Editing a nanobody against CutA

The target was the divalent-cation tolerance protein CutA from Gemmatimonadetes: MGSREPFRGGARGPAPAPGVCVVFVTGPDRDVLLALGRTLVEERLAACASVLGGVRSVFRWGAAVEEAEEALAILKTTRARLEELTVRIRALHSYDEPEVVAVPAAGGSASYLAWVAGAVADG

The starting nanobody binder, numbered sequentially along its chain, was: QVQLQESGGGLVQAGGSLRLSCAASGSISGFSSMTWYRQAPGKQREWVATMFRGDVAFYASSVEGRFTLSRDNAKNTVYLQMNSLKPEDTAVYYCNLYRHRKSYWGQGTQVTVSS

Predicted complex (target, then binder):
């Protein structure tokens, strides 16, 4: 571990900011995504899951443009947990397509962001 | 294109058991989820249970402990074992396969539980 000093920075760089991520997952309806979300929260991979029904999706599937009625789950987690969260969602939900898209939070109330980080810290 | 056929419904007395089957016209090994819903007359469709990949299953609180999902990939069939049935379980039960961002529905099978 010889070169920690260059980043004092620290060797791996400075300690990351809270690193909260918002994660989007699609699925067939609200209840299916709520079941998924409950599991992820219970396993401390997400702090919370909010689910929207009534989503109409348009997407390309092979040579065709397809439409579907779906639901959308919105999860909050941290950068540190994101890889494990993604792997778990793929194991439960989808095999061939990444259905997980994450966006870093630009900011928010400090107490809320700290709560998110604490909720998933005991991974 | 996947077609689903439910079967196994019927009339049963409270406390009894039924096993519903959902037979698919093609392979079920690639599905994202398989779900049972039910709808009683005059009520909205109610989620009952979902099986995700890896045979991980989740149940509505009203049926947990009494209903069990399973599947047989060789027969392209998903089962809902329903034990300790109550009159409030009376409904038409529908199976749904979610695959490639599309839902496929069966026609439904009637379950009637007499008190």
């Amino acid at each position: 571990m010889g070169s920690r000093e260059p980043f004092r920075g620290g060797a791996r760089g400075p300690a990351p900011a809270p690193g909260v991520c918002v994660v989007f997952v699609t699925g067939p309806d609200r209840d299916v995504l709520l079941a998924l979300g409950r599991t992820l929260v219970e396993e401390r991979l997400a702090a919370c899951a909010s689910v929207l029904g009534g989503v109409r999706s348009v997407f390309r599937w092979g040579a065709a443009v397809e439409e579907a009625e779906e639901a959308l789950a919105i999860l909050k987690t941290t950068r540190a947990r994101l890889e494990e969260l993604t792997v778990r969602i793929r194991a439960l939900h989808s095999y061939d397509e990444p259905e997980v898209v994450a966006v870093p939070a630009a900011g928010g109330s400090a107490s809320y962001l700290a709560w998110v980080a604490g909720a998933v810290a005991d991974g | 294109q996947v077609q689903l056929q439910e079967s196994g419904g019927g009339l049963v007395q409270a406390g009894g058991s039924l096993r519903l089957s959902c037979a698919a016209s093609g392979s079920i090994s690639g599905f994202s989820s398989m779900t049972w819903y039910r709808q009683a007359p005059g009520k909205q469709r109610e989620w009952v249970a979902t099986m995700f990949r890896g045979d991980v299953a989740f149940y509505a609180s009203s049926v947990e402990g009494r209903f069990t999902l399973s599947r047989d990939n060789a027969k392209n069939t998903v089962y809902l074992q329903m034990n300790s049935l109550k009159p409030e379980d009376t409904a038409v039960y529908y199976c749904n396969l979610y695959r490639h961002r599309k839902s496929y529905w069966g026609q439904g099978t009637q379950v009637t539980v007499s008190s």

All structures and binding changes here were computed predictions, not measurements.

The first round made two edits in the binder's CDR2, Gly54→Ser and Phe58→Leu. The glycine had no steady contact, while the phenylalanine lay against target Ala35 and Thr39. Predicted binding came out far stronger than for the starting design, and this variant became the reference. The binder shifted, Leu58 kept hold of target Ala35, and Ser54 hydrogen-bonded to the backbone of target Ala91. A new polar anchor and a smaller hydrophobic group may together have seated it better against the helices.

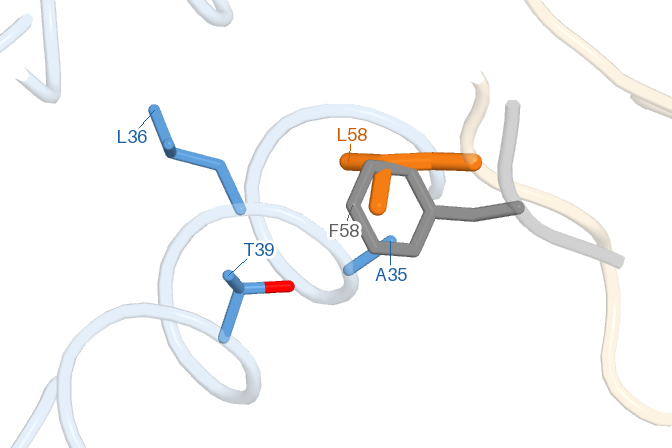
Phe58→Leu near target Ala35, Leu36 and Thr39, with the old side chain gray, the new one orange and target residues blue. Each close-up shows one of several predicted models, with close polar atoms joined by dashes; the text counts only contacts that most of the models share.

Next came Gly30→Ser in CDR1, which had no steady contact, and His100→Asn in CDR3, which rested on target Trp61. Relative to the reference, predicted affinity was lowered. Ser30 found no partner, and Asn100 only grazed target Trp61 and Asp96, so ring packing was apparently lost without a firm replacement.

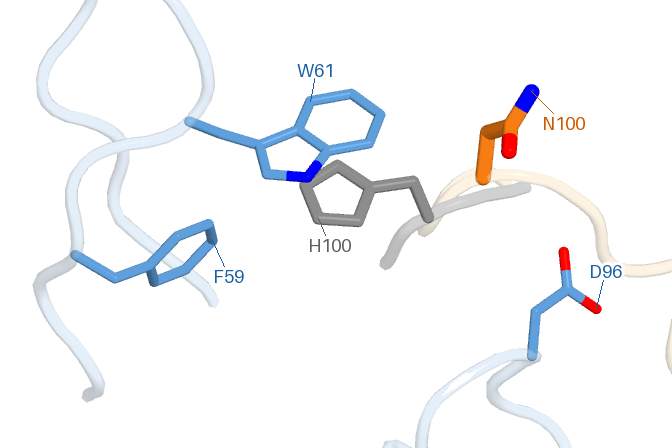
His100→Asn near target Phe59, Trp61 and Asp96.

Round three tried Ser33→Asp and Leu58→Phe. The serine hydrogen-bonded to the backbone of target His93 and touched Ser94; the leucine met target Ala35. The complex was predicted to form far less readily, with no reliable placement of the binder. Aspartate may have been a poor neighbour for backbone oxygens, though the phenylalanine could also have contributed.

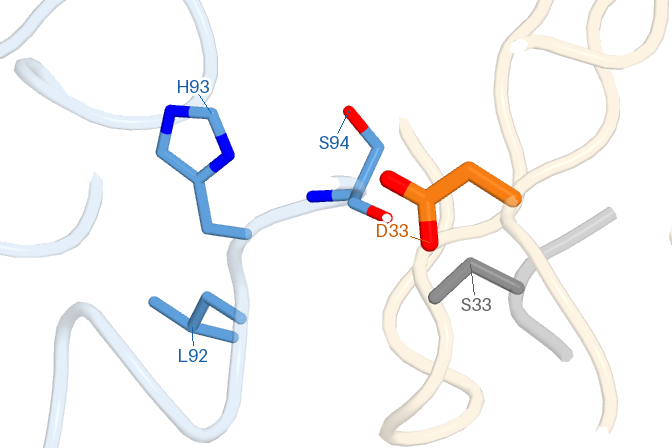
Ser33→Asp near target Leu92, His93 and Ser94.

Ser54→Ile, His100→Leu and Arg101→Met followed. The serine bonded to target Ala91, the histidine touched target Trp61, and the arginine lay on target Phe59 and Tyr95 while forming a salt bridge with Glu70. The edits rendered the modelled binder much less sticky. All the new side chains packed against the target, but the Ala91 hydrogen bond and the salt bridge disappeared, plausibly costing more than that packing repaid.

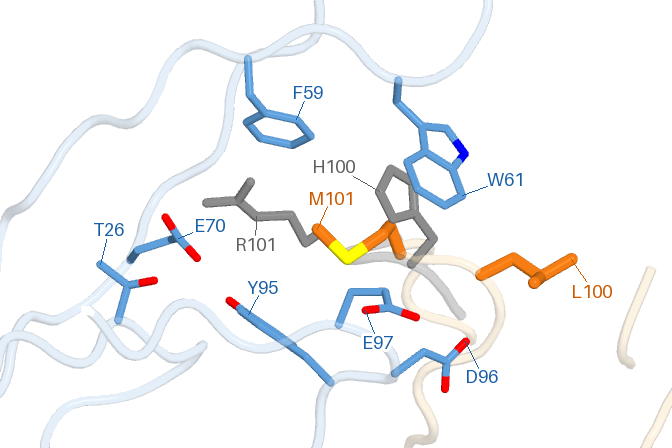
Arg101→Met and His100→Leu near target Phe59, Trp61 and Glu70.

Round five combined Ser33→Gln, Ser54→Leu and Tyr98→Leu. The serines bonded to the target backbone at His93 and Ala91 respectively, and the tyrosine contacted target Pro28 and Tyr95. The binder was predicted to underperform the reference badly. Leu98 kept those partners and Gln33 bonded to target Ser94, but Leu54 hardly reached target Ala91. The binder's framework residues Tyr37 and Trp47 also lost some packing, suggesting a looser fit.

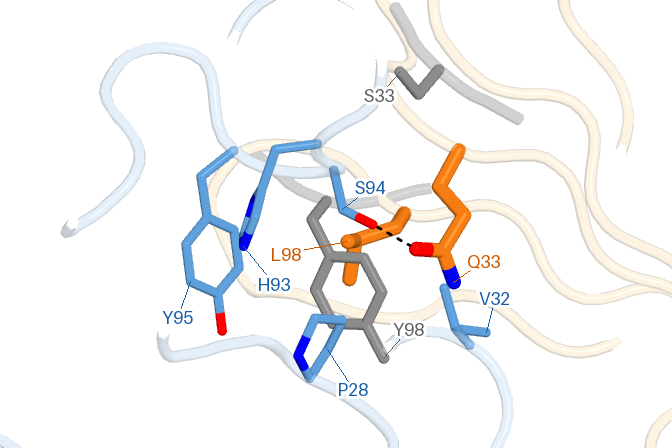
Tyr98→Leu and Ser33→Gln near target Pro28, Ser94 and Tyr95.

Ser33→Tyr and Ser54→Ala replaced the same serines, the partners of target His93 and Ala91. Predicted binding came out far weaker than for the reference. Tyr33 reached target Pro28, Val32 and His93, but the pose moved and Ala54 had no steady contact. The added bulk may have displaced the binder just as it lost an anchoring hydroxyl.

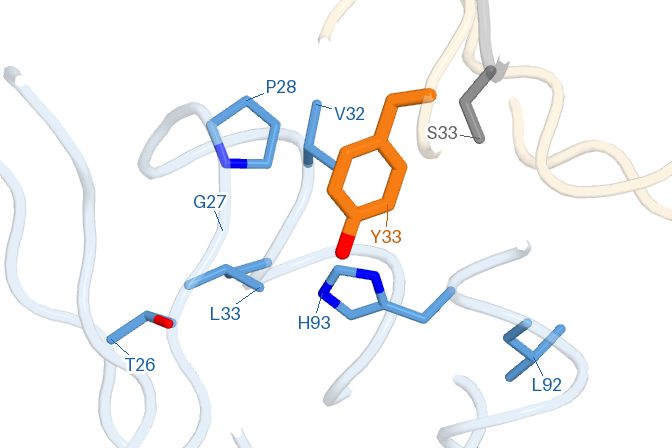
Ser33→Tyr near target Pro28, Val32 and His93, with the old binder laid onto the new pose.

Round seven made Val56→Gly, where the valine touched target Leu92, and Tyr98→Arg, where the ring met target Pro28 and Tyr95. Predicted affinity was raised, and both edits entered the reference. Gly56 barely met target Leu92, while Arg98 kept the tyrosine's partners and added target Ser94. Elsewhere, binder Ser32 gained a bond to the backbone of target Ser94, and binder Leu58 reached target Leu36. More flexible residues may have let the surfaces settle together.

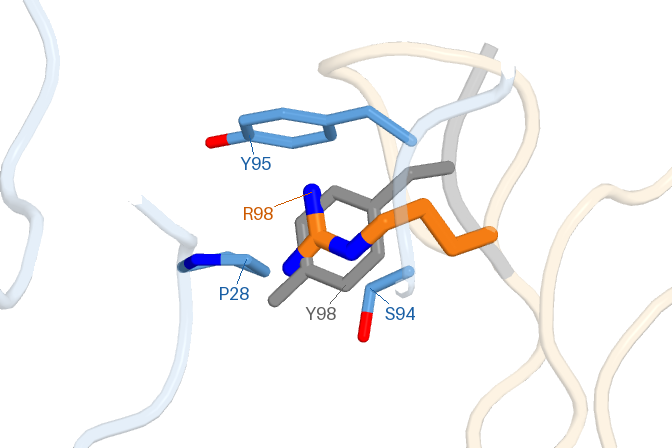
Tyr98→Arg near target Pro28, Ser94 and Tyr95.

Then came Ser32→Asp, Ser54→Asn and Ala57→Gly. The serines bonded to the target backbone at Ser94 and Ala91, and the alanine brushed target Leu92. The modelled complex formed much less readily, and its arrangement was uncertain. Disturbing both anchors, while placing an acid near target Asp96, was a possible cause.

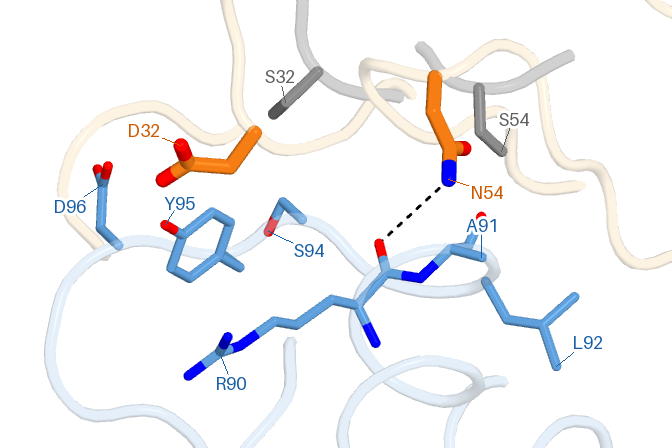
Ser32→Asp and Ser54→Asn near target Ala91, Ser94 and Asp96.

Round nine paired Ser54→Phe, at the bond to target Ala91, with Arg101→Leu, at the contacts with target Phe59, Tyr95 and Glu70. These rendered the binder far less sticky in the prediction, and no trustworthy pose emerged. Neither new side chain could have supplied its predecessor's polar bonds.

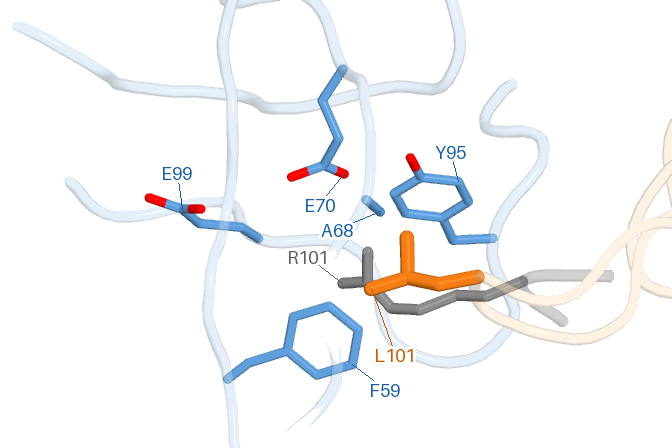
Arg101→Leu near target Phe59, Glu70 and Tyr95.

Ser32→Asn, His100→Tyr and Arg101→Glu changed residues whose target partners included Ser94, Trp61 and Glu70, respectively. The variant fell far below the reference in predicted binding. Asn32 bonded to target Asp96 and Tyr100 lay among target Phe59, Trp61 and Tyr95, but Glu101 had no steady contact. Repulsion from target Glu70 probably contributed.

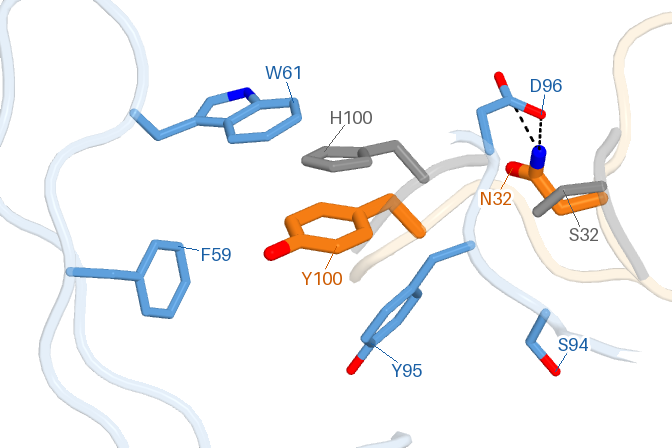
Ser32→Asn and His100→Tyr near target Phe59, Trp61 and Asp96.

Round eleven made Gly30→Ser, Ala57→Ile and His100→Asn. The glycine had no steady partner, the alanine brushed target Leu92, and the histidine rested on target Trp61. Predicted binding came out stronger, and all three edits joined the reference. Ser30 and Ile57 added little contact, but Asn100 now hydrogen-bonded to both the backbone and side chain of target Asp96, a likely source of the gain. Round two had made the same edits at positions 30 and 100, so their value seemed to depend on Ile57 or the intervening Gly56 and Arg98.

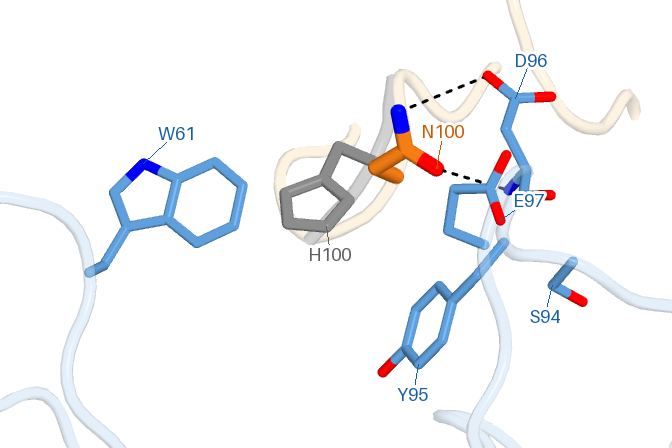
His100→Asn near target Trp61, Tyr95 and Asp96.

Phe52→Lys, Leu58→Phe and Arg98→His came next. On the target, the phenylalanine covered Val32, Leu92, His93 and Ser94, the leucine met Ala35 and Leu36, and the arginine touched Pro28. Predicted affinity was sharply lowered. In a shifted pose, Lys52 bonded to the target backbone at Arg90 and His93, Phe58 moved to target Ala91, and His98 bonded to target Ser94. Binder Ser54 lost its anchor, and the new bonds apparently could not replace it and the hydrophobic packing.

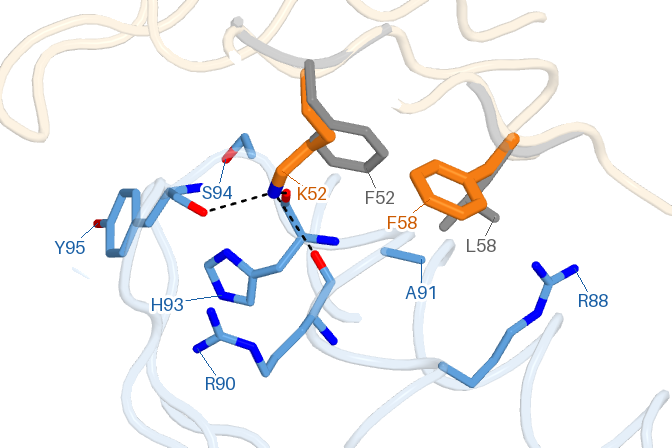
Phe52→Lys and Leu58→Phe near target Arg90, Ala91 and His93, with the old binder laid onto the new pose.

Round thirteen tried Ser33→Asp, Phe52→Met and Arg98→Ser, replacing residues that touched target Ser94, the Val32 and Leu92 patch, and Pro28. The complex was predicted to form far less readily. With no dependable pose, contacts could not explain the loss, though Asp33 had also accompanied the drop in round three.

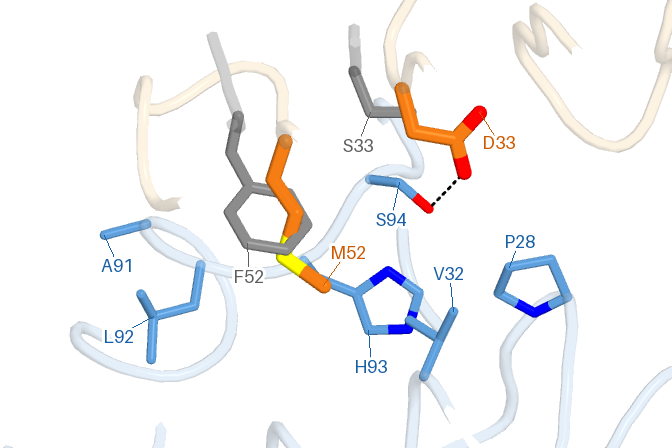
Phe52→Met and Ser33→Asp near target Val32, Leu92 and Ser94.

Ser33→Tyr was then paired with Arg53→Thr; the serine touched target Ser94 and the arginine formed a salt bridge with target Asp96. The modelled binder became much less sticky and could not be placed with confidence. Crowding at position 33 and loss of the charge pair were both plausible reasons.

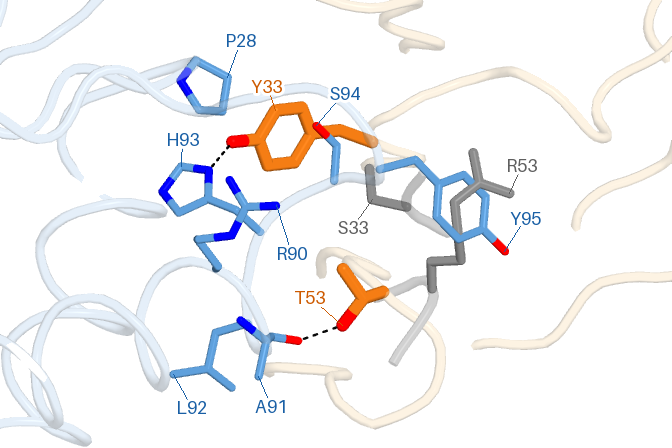
Ser33→Tyr and Arg53→Thr near target Leu92, His93 and Ser94.

Round fifteen restored two starting residues through Leu58→Phe and Arg98→Tyr, at the contacts with target Ala35 and Leu36 and with target Pro28. The binder was predicted to underperform the reference by a wide margin, and its pose was unresolved. Both rings had been accommodated in the starting design, so they may have conflicted with the edits adopted since.

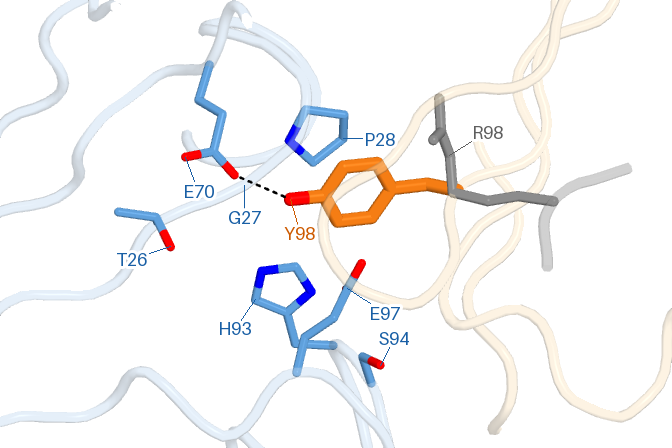
Arg98→Tyr near target Pro28, His93 and Ser94.

Thr50→Tyr and Phe52→Ser relocated an aromatic ring within CDR2. The threonine had grazed target Val32, and the phenylalanine had covered target Val32 and Leu92 through Ser94. Predicted binding came out weaker. Tyr50 took over much of that surface and added hydrogen bonds, while Ser52 bonded to target Ala91 in place of binder Ser54. The substitute ring may explain why this loss was milder than with the other edits at position 52.

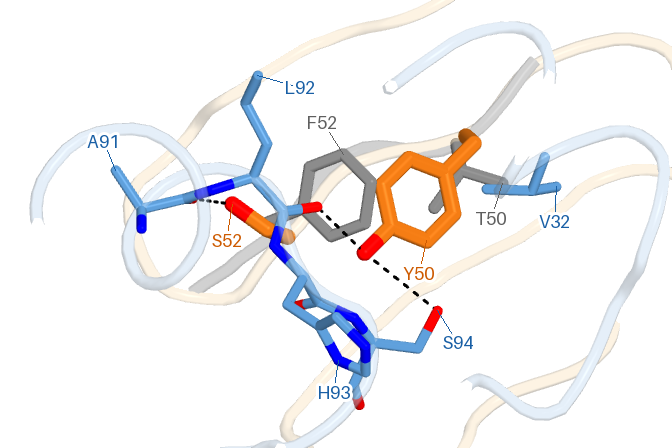
Phe52→Ser and Thr50→Tyr near target Val32, Ala91 and Leu92.

Round seventeen combined Ser33→Asn, Ser54→Thr and Arg101→His, whose old target partners included Ser94, Ala91 and Glu70, respectively. Predicted affinity was greatly lowered, with no convincing pose. Threonine retained a hydroxyl, but its branching may have been awkward here; the three edits could not be judged separately.

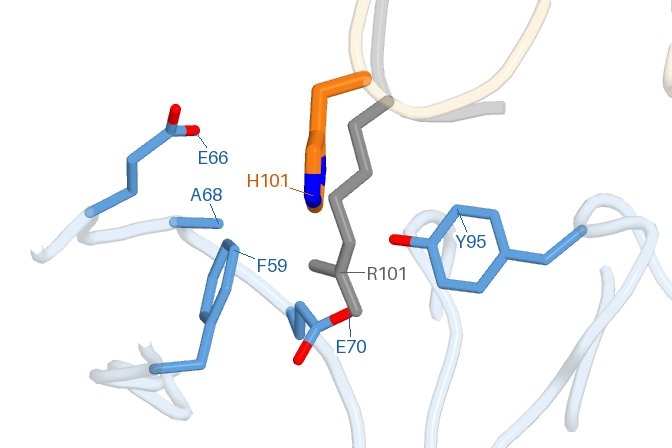
Arg101→His near target Phe59, Glu70 and Tyr95, with the variant laid onto the earlier design's pose.

Ser32→Thr altered the residue bonded to the backbone of target Ser94, and Arg101→Tyr altered the one contacting target Phe59, Tyr95 and Glu70. The complex was predicted to form about as readily, and the reference stayed unchanged. Thr32 kept the hydrogen bond, while Tyr101 packed against target Phe59, Trp61 and Tyr95. Aromatic packing seemingly offset the missing salt bridge.

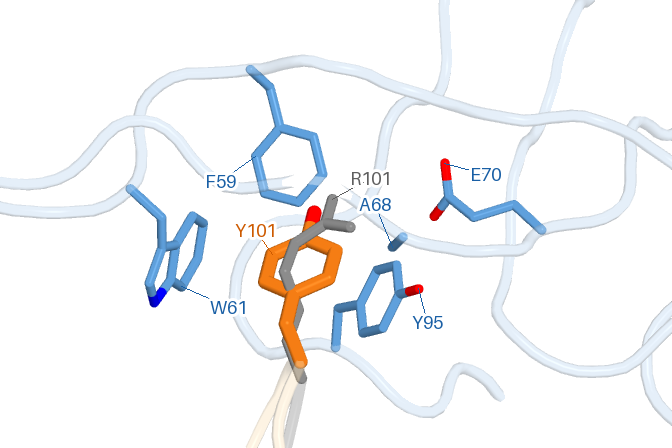
Arg101→Tyr near target Phe59, Trp61 and Tyr95.

The best design overall came from round eleven, with a confidently modelled interface and far stronger predicted binding than the start: QVQLQESGGGLVQAGGSLRLSCAASGSISSFSSMTWYRQAPGKQREWVATMFRSDGILYASSVEGRFTLSRDNAKNTVYLQMNSLKPEDTAVYYCNLRRNRKSYWGQGTQVTVSS

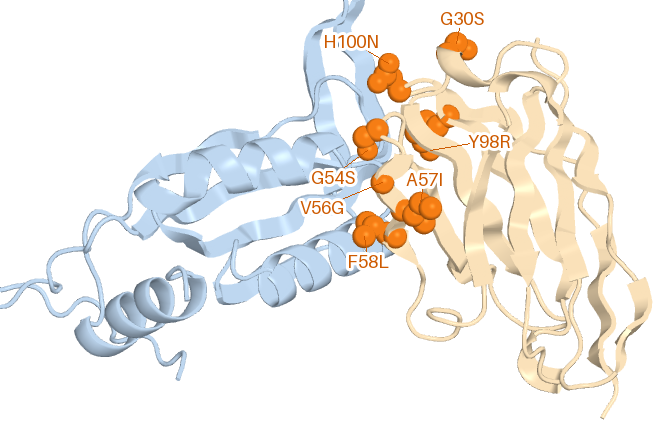
The final complex, with the target pale blue, the binder pale orange and side chains that differed from the start as orange spheres.

The predictions favored a binder that covered the target's hydrophobic helix surface and hydrogen-bonded to the adjoining backbone. Binder Trp47, Phe52 and Leu58 covered target Val32, Ala35, Leu36 and Leu92, with a ring preferred at 52 and leucine at 58. Small hydroxyl side chains suited the backbone contacts: binder Ser54 at target Ala91, and serine or threonine at binder position 32 against target Ser94. The target's acids took polar or positive partners, with Asp29 meeting binder Tyr37, Asp96 meeting binder Arg53 and Asn100, and Glu70 meeting binder Arg101, for which tyrosine was a workable alternative. Binder Arg98, against target Pro28, was favored together with Gly56.

The predictions disfavored replacing binder Ser33 or Ser54, restoring Phe58, and adding acids at binder positions 32, 33 or 101. Because edits always came in groups, these were recurring patterns rather than isolated effects.